The binder covered a largely nonpolar patch on a STAS domain-containing protein from Nocardiaceae, formed by two helical stretches and the loops beside them. It was a nanobody, and it met this surface with its three CDR loops and part of its framework. Every structure and outcome here was computed, and none was checked by experiment.

Target sequence: MTVTPHNLDDEGTTRSKAMAESTVAVAATGAIFTSVSAGTDAVLVRVHGDIDMRSAPILRDYICGRVSVGVRLVLDLTNVGFFGIAGLTVFTALDETVESAGTTWCLVEGHAVHRLLEATSVVPSVRRFTTVDSAL

Starting nanobody: QVQLVESGGGLVQAGGSLRLSCAASGIIFRLGFNGWYRQAPGKERELVAGIEGISGRTYYADSVKGRFTISRDNAKNTVYLQMNSLKPEDTAVYYCAAITEDPGLKKYWGQGTQVTVSS

Modelled complex:
Amino acid sequence: MTVTPHNLDDEGTTRSKAMAESTVAVAATGAIFTSVSAGTDAVLVRVHGDIDMRSAPILRDYICGRVSVGVRLVLDLTNVGFFGIAGLTVFTALDETVESAGTTWCLVEGHAVHRLLEATSVVPSVRRFTTVDSAL
Amino acid sequence: QVQLVESGGGLVQAGGSLRLSCAASGIIFRLGFNGWYRQAPGKERELVAGIEGISGRTYYADSVKGRFTISRDNAKNTVYLQMNSLKPEDTAVYYCAAITEDPGLKKYWGQGTQVTVSS
């Protein structure tokens, strides 16, 4: 399933807002983080690459910097190839940050995240989804 | 060769306390995820408490928050579980586990120690 490139300006939808500015950060191991506004009430943060003990702290700071009052955060990890034990700290940092900001987050997990959560039996405090569409 | 040696289990009355210990050789606890898991009869094994090696961040099952504390002594390569205000529902075999990332995700288990809480 593909997103069509023309949905921003088509046929009278009042939802054709410009996709918000994408902010890119690159971790030392080549992981790429991007964020875009999703509608008026959510930010979608996407991660490509590997999350290990070097990139996890950078992702943690990046994501927590995207938490805003009145805006829920969707964390998309479906394109993560490796998600190490250090990545668990991202979830706990998000829990604390959204609590302080009075908002919420949810997880779109991929295969690598699923494997780690099964191995450790850690249960995230938030709803989990397999696709971004279902989380928005 | 990886060995996890558990100790500290036993029989205790409700409201009592126990301290479990897990000493490791062949791996370094600080470099992985270490946890205490429990399995009651007829139930699946569940994470009770975990500690992430590098950061030292801890994780607890909701049923034990405020009563159990996981800690680590890096010099002794040992992880502890202090269990306070024990309830009959805490009765289970408790297993120490280590999860490492070299290579891939490998899990190592101790043999388990019985904790029995009488009412």

Residues are numbered sequentially along each chain, without an antibody numbering scheme. On the target, one helical stretch supplied Ile85, Leu88 and Thr92, and the other Arg115, Leu116, Ala119 and Thr120. Phe82, Gly84, Ser121 and Val122 lay in loops.

In the starting binder, Phe33 of CDR1 rested against target Ile85, Leu88, Thr120 and Val122. Framework Tyr37 hydrogen-bonded to the backbone of target Thr120, and framework Leu47 covered target Ser121 and Val122. Each design was built on the best so far, the incumbent, and compared with it. All substitutions were in the binder.

## Design 1: positions 99 and 101

Ile99 to Tyr and Glu101 to Ile, both in CDR3, left predicted affinity about the same. Ile99 had lain against target Thr120, while Glu101 had touched target Gly84 and Ile85 and hydrogen-bonded to the Ile85 backbone. The binder now sat differently, with Tyr99 on target Thr89 and Ile101 on target Leu88 and Thr120. Isoleucine's side chain cannot hydrogen-bond, but new nonpolar contacts may have compensated. The starting nanobody remained the incumbent.

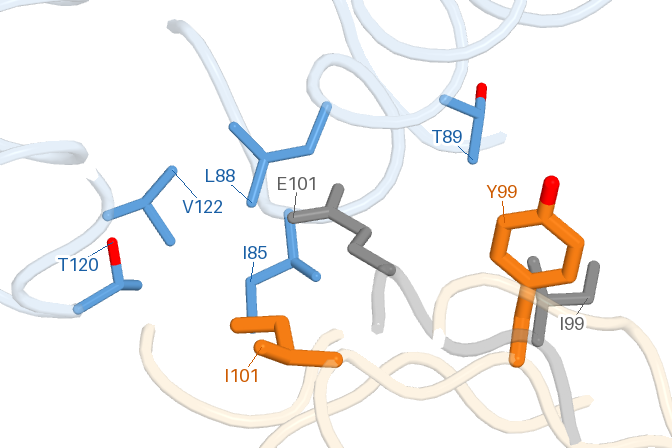
Ile99 to Tyr and Glu101 to Ile near target Ile85, Leu88, Thr89 and Thr120, with the old binder laid onto the new pose, old side chains gray, new ones orange and target residues blue. The close-ups each come from a single predicted structure, whose polar contacts are dashed; the text follows the consensus of the predictions, so the two can differ.

## Design 2: positions 33 and 59

Phe33 to Ile in CDR1, with Tyr59 to Phe in CDR2, produced a large predicted loss. Phe33 had bridged both helical stretches, and Tyr59 had covered target Leu88, Thr92 and Val122. The variant could not be docked with confidence, so its contacts were unknown. A branched isoleucine may have been a poor replacement for a broad, flat ring, though this pair could not separate that effect from the missing hydroxyl at 59.

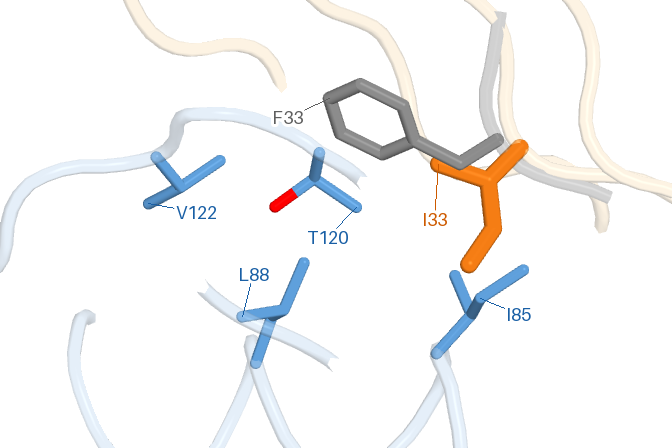
Phe33 to Ile, laid onto the earlier pose beside target Ile85, Leu88, Thr120 and Val122.

## Design 3: positions 101 and 105

With Glu101 to Asp and Leu105 to Ile in CDR3, predicted affinity was higher. Asp101 kept the contacts with target Gly84 and Ile85, including the backbone hydrogen bond, and added Phe82. Leu105 had reached only target Leu116, whereas Ile105 also met Arg115 and Ala119. A shorter acid and a differently branched hydrocarbon may have let the loop sit more snugly. Neither could be credited alone, and both passed into the new incumbent.

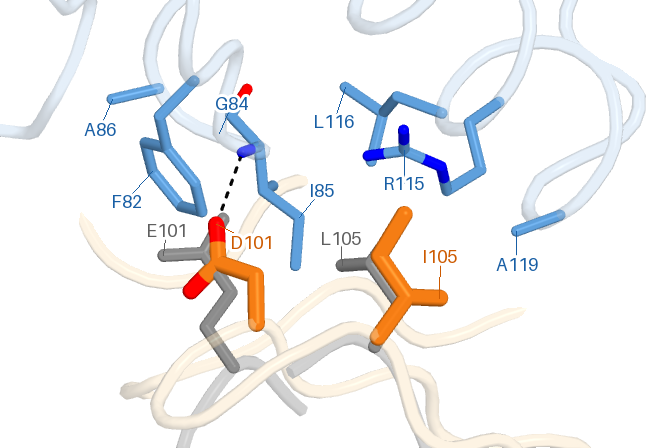
Glu101 to Asp and Leu105 to Ile, with target Phe82, Gly84, Ile85, Arg115, Leu116 and Ala119.

## Design 4: positions 33 and 107

The pairing of Phe33 to Ile with Lys107 to Met scored far below the incumbent. In CDR3, Lys107 had lain against target Ala119 and hydrogen-bonded to its backbone, a bond that methionine's side chain cannot donate. No reliable pose emerged. Ile33 had now appeared in two heavy losses, which cast suspicion on removing the ring.

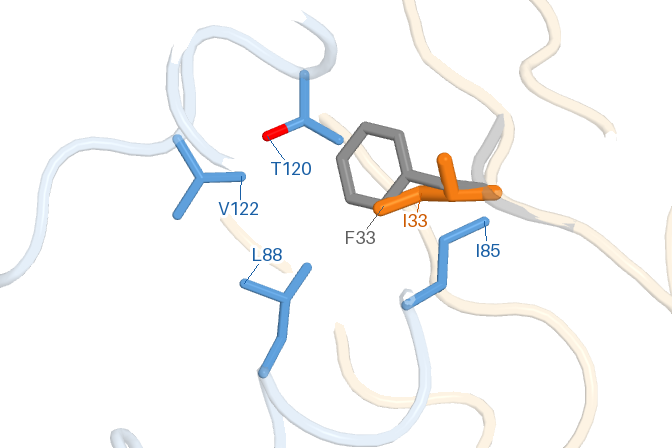
Phe33 to Ile, overlaid on the earlier pose with target Ile85, Leu88, Thr120 and Val122.

## Design 5: positions 33 and 59

Phe33 to Ile combined with Tyr59 to Leu was expected to reduce affinity sharply. Both rings that had rested on target Leu88 and Val122 were gone, and the binder's placement was uncertain. The replacements were still hydrophobic, suggesting that this patch needed a particular shape as well as a nonpolar surface.

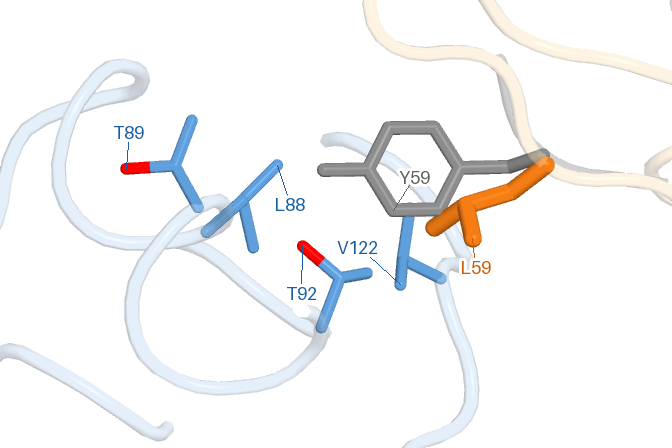
Tyr59 to Leu, laid onto the earlier pose near target Leu88, Thr92 and Val122.

## Design 6: positions 31 and 52

Leu31 to Gly in CDR1 and Glu52 to Ala in CDR2 brought a predicted gain. Leu31 had made no consistent contact, and Gly31 just brushed target Ile85. Glu52 had pressed against Ile85, while Ala52 only grazed it and target Leu88. Added packing therefore hardly explained the gain. Removing a charge from beside a hydrophobic residue may have helped, as may extra freedom in CDR1. This design became the incumbent, carrying both substitutions.

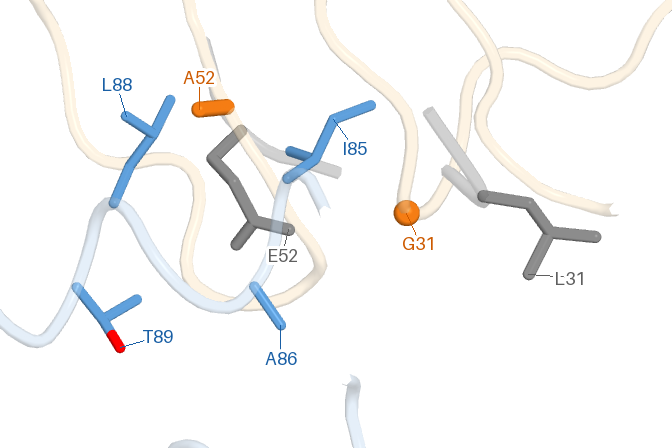
Leu31 to Gly and Glu52 to Ala, with target Ile85, Ala86, Leu88 and Thr89.

## Design 7: positions 101 and 107

Predicted affinity was much lower after Asp101 to Glu and Lys107 to Arg, although both preserved charge. Glu101 retained target Phe82, Ile85 and the backbone hydrogen bond, and added Gly84. Arg107 still bonded to the backbone of target Ala119 but no longer packed against that residue. Binder Ile105 lost target Arg115, while other contacts appeared, including a hydrogen bond from binder Tyr59 to the target's Leu88 backbone. These mixed changes did not explain so large a drop.

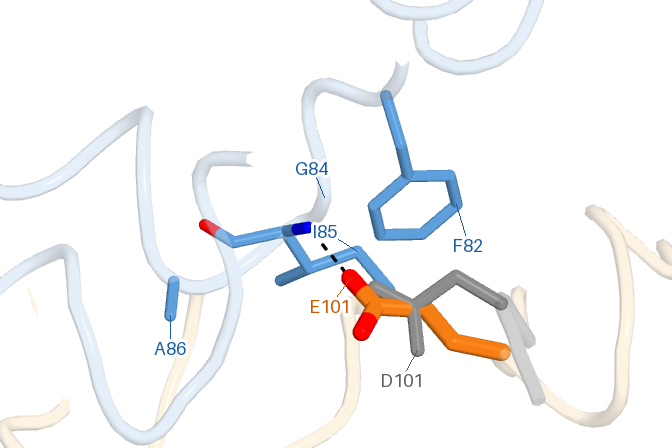
Asp101 to Glu beside target Phe82, Gly84, Ile85 and Ala86.

## Design 8: positions 52 and 101

Ala52 to Asn and Asp101 to Tyr led to a steep predicted loss, and no trustworthy pose was found. Asparagine put a larger, polar group where alanine had skimmed target Ile85 and Leu88. Tyrosine replaced the compact acid that had bonded to the Ile85 backbone. Either could have crowded this part of the target.

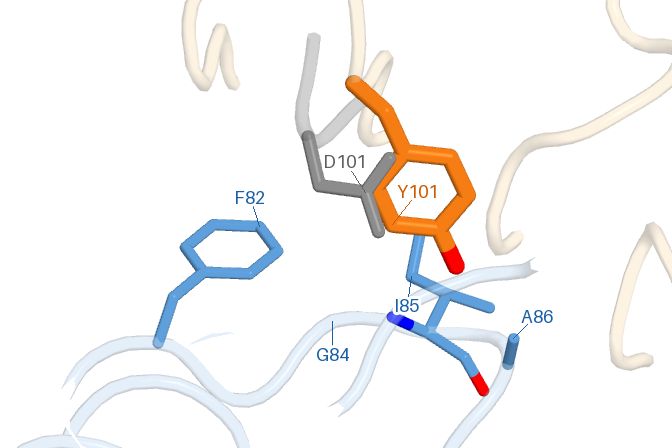
Asp101 to Tyr, overlaid on the earlier pose with target Phe82, Gly84, Ile85 and Ala86.

## Design 9: positions 57 and 105

Arg57 to Ile in CDR2 and Ile105 to Thr scored level with the incumbent, which stayed. Arg57 had touched target Thr92 and formed a salt bridge with target Glu96, whereas Ile57 lay on Thr89 and Thr92. The smaller Thr105 gave up target Arg115 and Leu116 and only grazed Ala119. Binder Pro103 also took over target Phe82 from Asp101. Unless opposing effects cancelled, neither the salt bridge nor the packing at 105 was essential.

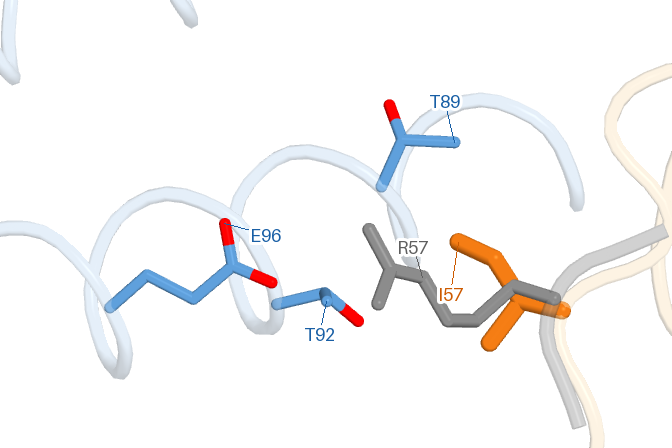
Arg57 to Ile, with target Thr89, Thr92 and Glu96.

## Design 10: positions 33 and 59

A large predicted loss followed Phe33 to Tyr and Tyr59 to Ile. The incumbent's Phe33 had sat against target Ile85, Thr120 and Val122, and its Tyr59 against Thr92 and Val122. The variant had no dependable pose. Tyr33 kept the ring but may have pushed a hydroxyl into nonpolar surroundings, while Ile59 removed the neighbouring ring. Either could have been responsible.

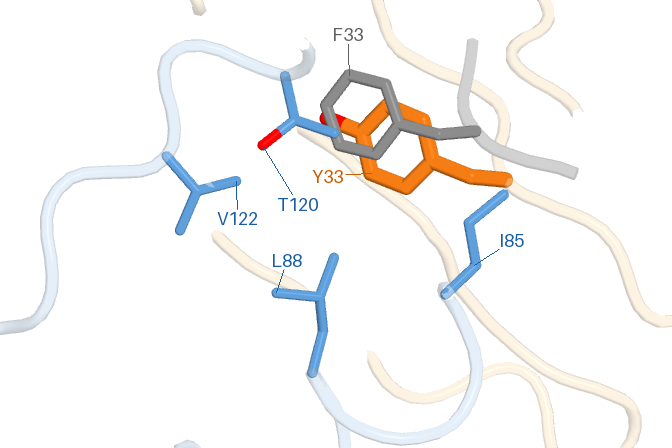
Phe33 to Tyr near target Ile85, Leu88, Thr120 and Val122.

## Design 11: positions 57 and 100

Arg57 to Val, together with Thr100 to Lys in CDR3, made no appreciable difference to predicted affinity. Val57 exchanged the salt bridge to target Glu96 for contact with Thr89, and kept Thr92. Lys100, like the threonine before it, had only glancing contact with target Ile85. Binder Tyr59 gained hydrogen bonds to target Thr92 and the Leu88 backbone. Position 57 again appeared tolerant, and the incumbent was retained.

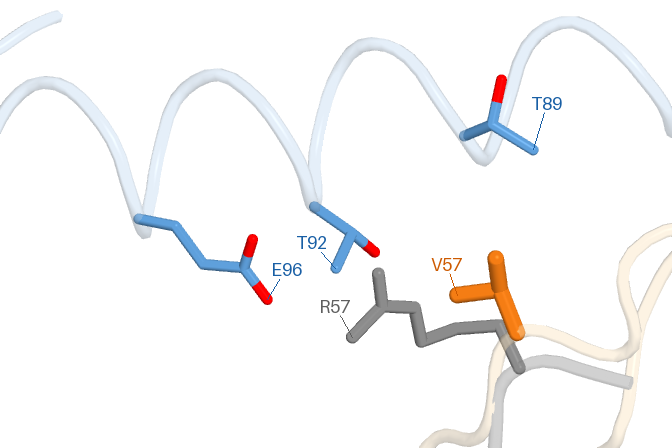
Arg57 to Val beside target Thr89, Thr92 and Glu96.

## Design 12: positions 52 and 59

With Ala52 to Gly and Tyr59 to Arg, the binder scored well below the incumbent. Its position on the target could not be modelled confidently. Glycine removed the methyl group near target Ile85 and Leu88, and may have loosened CDR2. Arginine brought a flexible, charged chain to where a ring had covered target Thr92 and Val122, probably a poor match for that surface.

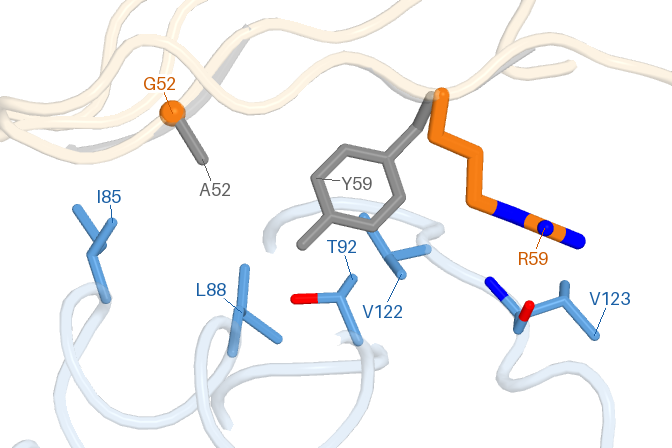
Ala52 to Gly and Tyr59 to Arg, laid onto the earlier pose with target Ile85, Leu88, Thr92 and Val122.

## Design 13: positions 33 and 53

Phe33 to Arg, alongside Gly53 to Ala in CDR2, was expected to reduce affinity greatly. No convincing pose remained. Burying arginine among target Ile85, Thr120 and Val122 would probably have stripped water from its charge without offering an acidic partner. Gly53 had been just within reach of Ile85, so even an added methyl group might have contributed.

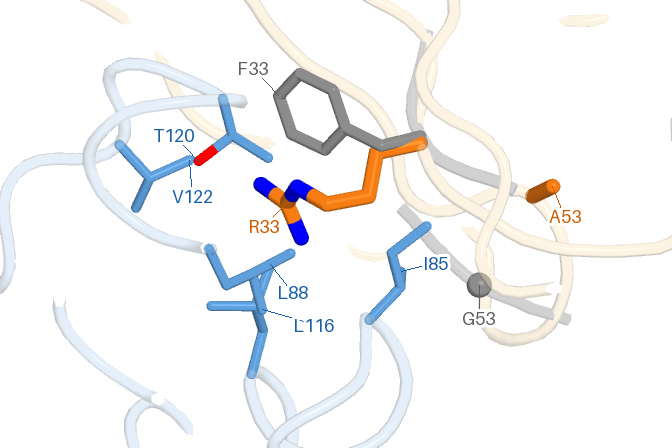
Phe33 to Arg and Gly53 to Ala, overlaid on the earlier pose with target Ile85, Leu88, Thr120 and Val122.

## Design 14: positions 31 and 59

Predicted affinity was essentially unchanged by Gly31 to Pro and Tyr59 to Phe, and neither was kept. Pro31 brushed target Met53 where glycine had brushed Ile85. Phe59 preserved the contacts with target Thr92 and Val122 and added Leu88. The hydroxyl at 59 thus seemed dispensable, which pointed to Ile33 as the likelier cause of the loss in design 2.

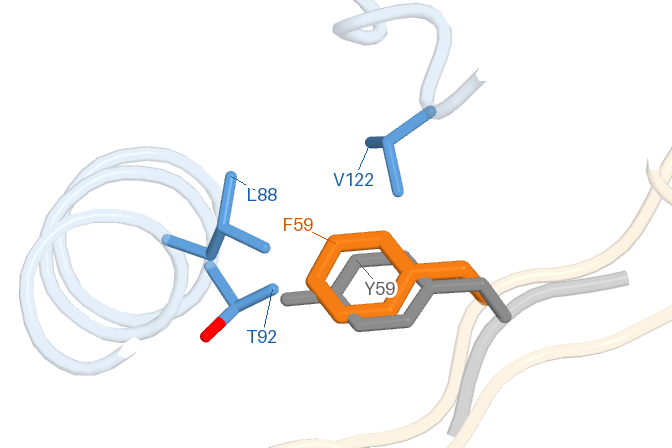
Tyr59 to Phe, with target Leu88, Thr92 and Val122.

## Design 15: positions 57 and 103

Arg57 to Lys and, in CDR3, Pro103 to Tyr were expected to enhance affinity. Lys57 stayed on target Thr92 but lacked the salt bridge to Glu96. Neither proline nor tyrosine at 103 contacted the target consistently. Binder Ile105 gained target Phe82 and lost Leu116, and binder Tyr59 left Thr92. Replacing proline may have let CDR3 settle differently, but the contacts offered no clear explanation. Both substitutions entered the new incumbent.

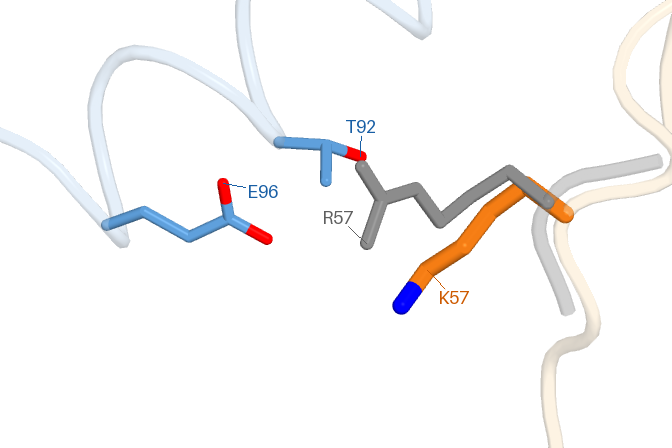
Arg57 to Lys near target Thr92 and Glu96.

## Design 16: positions 33 and 53

Phe33 to Trp and Gly53 to Arg gave a much lower predicted affinity. Trp33 kept target Ile85, Thr120 and Val122 and also reached Leu88. Arg53 lost glycine's slight contact with Ile85, and binder Asp101 lost target Gly84. The wider reach of the ring did not translate into a gain. Tryptophan may have been too bulky, or a side chain at 53 may have strained CDR2.

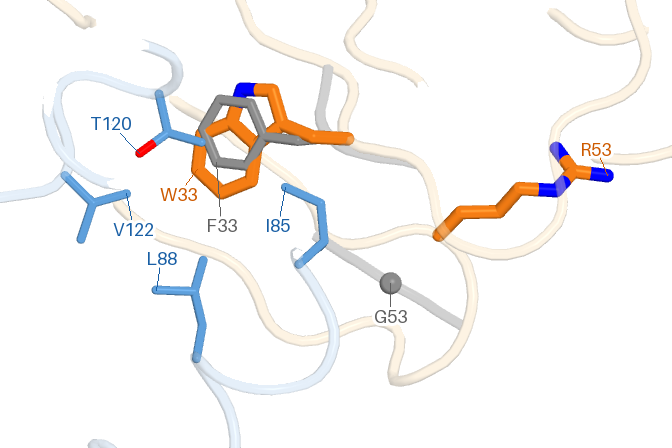
Phe33 to Trp and Gly53 to Arg, with target Ile85, Leu88, Thr120 and Val122.

## Design 17: positions 53 and 101

Gly53 to Ile with Asp101 to Ile scored far below the incumbent and left the pose unresolved. Asp101 had contacted target Phe82, Gly84 and Ile85, and isoleucine could not supply a side-chain hydrogen bond there. However, Ile101 had been tolerated in the different pose of design 1, so added bulk at 53, next to target Ile85, was also a plausible cause.

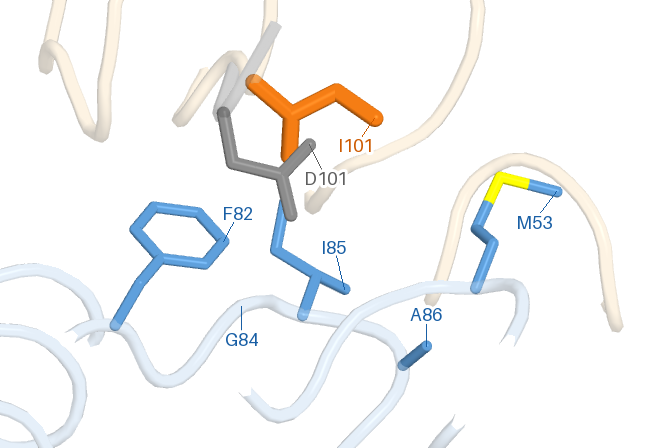
Asp101 to Ile, laid onto the earlier pose with target Met53, Phe82, Gly84, Ile85 and Ala86.

## The final design

Design 15 was the best overall, with a confidently modelled interface and a predicted affinity far higher than that of the starting nanobody. It carried Glu101 to Asp and Leu105 to Ile from design 3, Leu31 to Gly and Glu52 to Ala from design 6, and its own Arg57 to Lys and Pro103 to Tyr.

Final nanobody: QVQLVESGGGLVQAGGSLRLSCAASGIIFRGGFNGWYRQAPGKERELVAGIAGISGKTYYADSVKGRFTISRDNAKNTVYLQMNSLKPEDTAVYYCAAITDDYGIKKYWGQGTQVTVSS

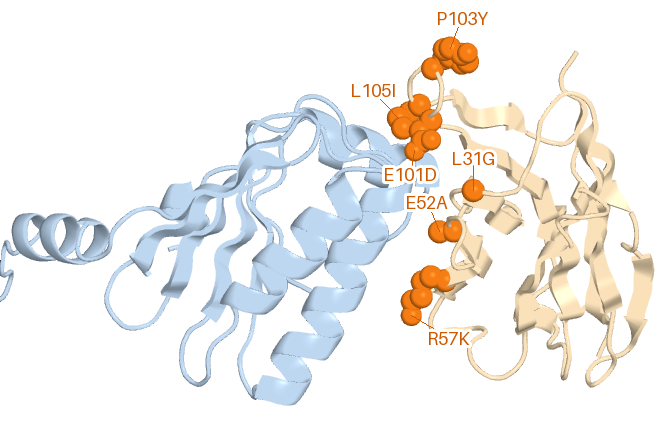
The whole final complex, with the target pale blue, the binder pale orange and side chains that differ from the start as orange spheres.

## What the target wanted from a binder

The predictions favored phenylalanine at binder position 33, against target Ile85, Thr120 and Val122, and an aromatic ring at 59, over Val122. Tyrosine or phenylalanine served at 59. Framework Tyr37 and Leu47 persisted against the target's Thr120 to Val122 segment, but were never varied.

In CDR3, the favored arrangement had a short acid at 101 bonding to the backbone of target Ile85, and lysine at 107 bonding to that of Ala119. Ile99 packed against target Ala119 and Thr120, and Ile105 against Phe82 and Arg115. Near target Ile85, the predictions favored small residues, alanine at 52 and glycine at 53. Positions 31, 57, 100, 103 and 105 accepted more variety, and a salt bridge to target Glu96 appeared unnecessary.

The predictions argued against replacing Phe33, removing the ring at 59, enlarging Gly53 or exchanging Lys107. Every design that did so suffered a large predicted loss, although each carried a second substitution, so the blame on any single position remained an inference.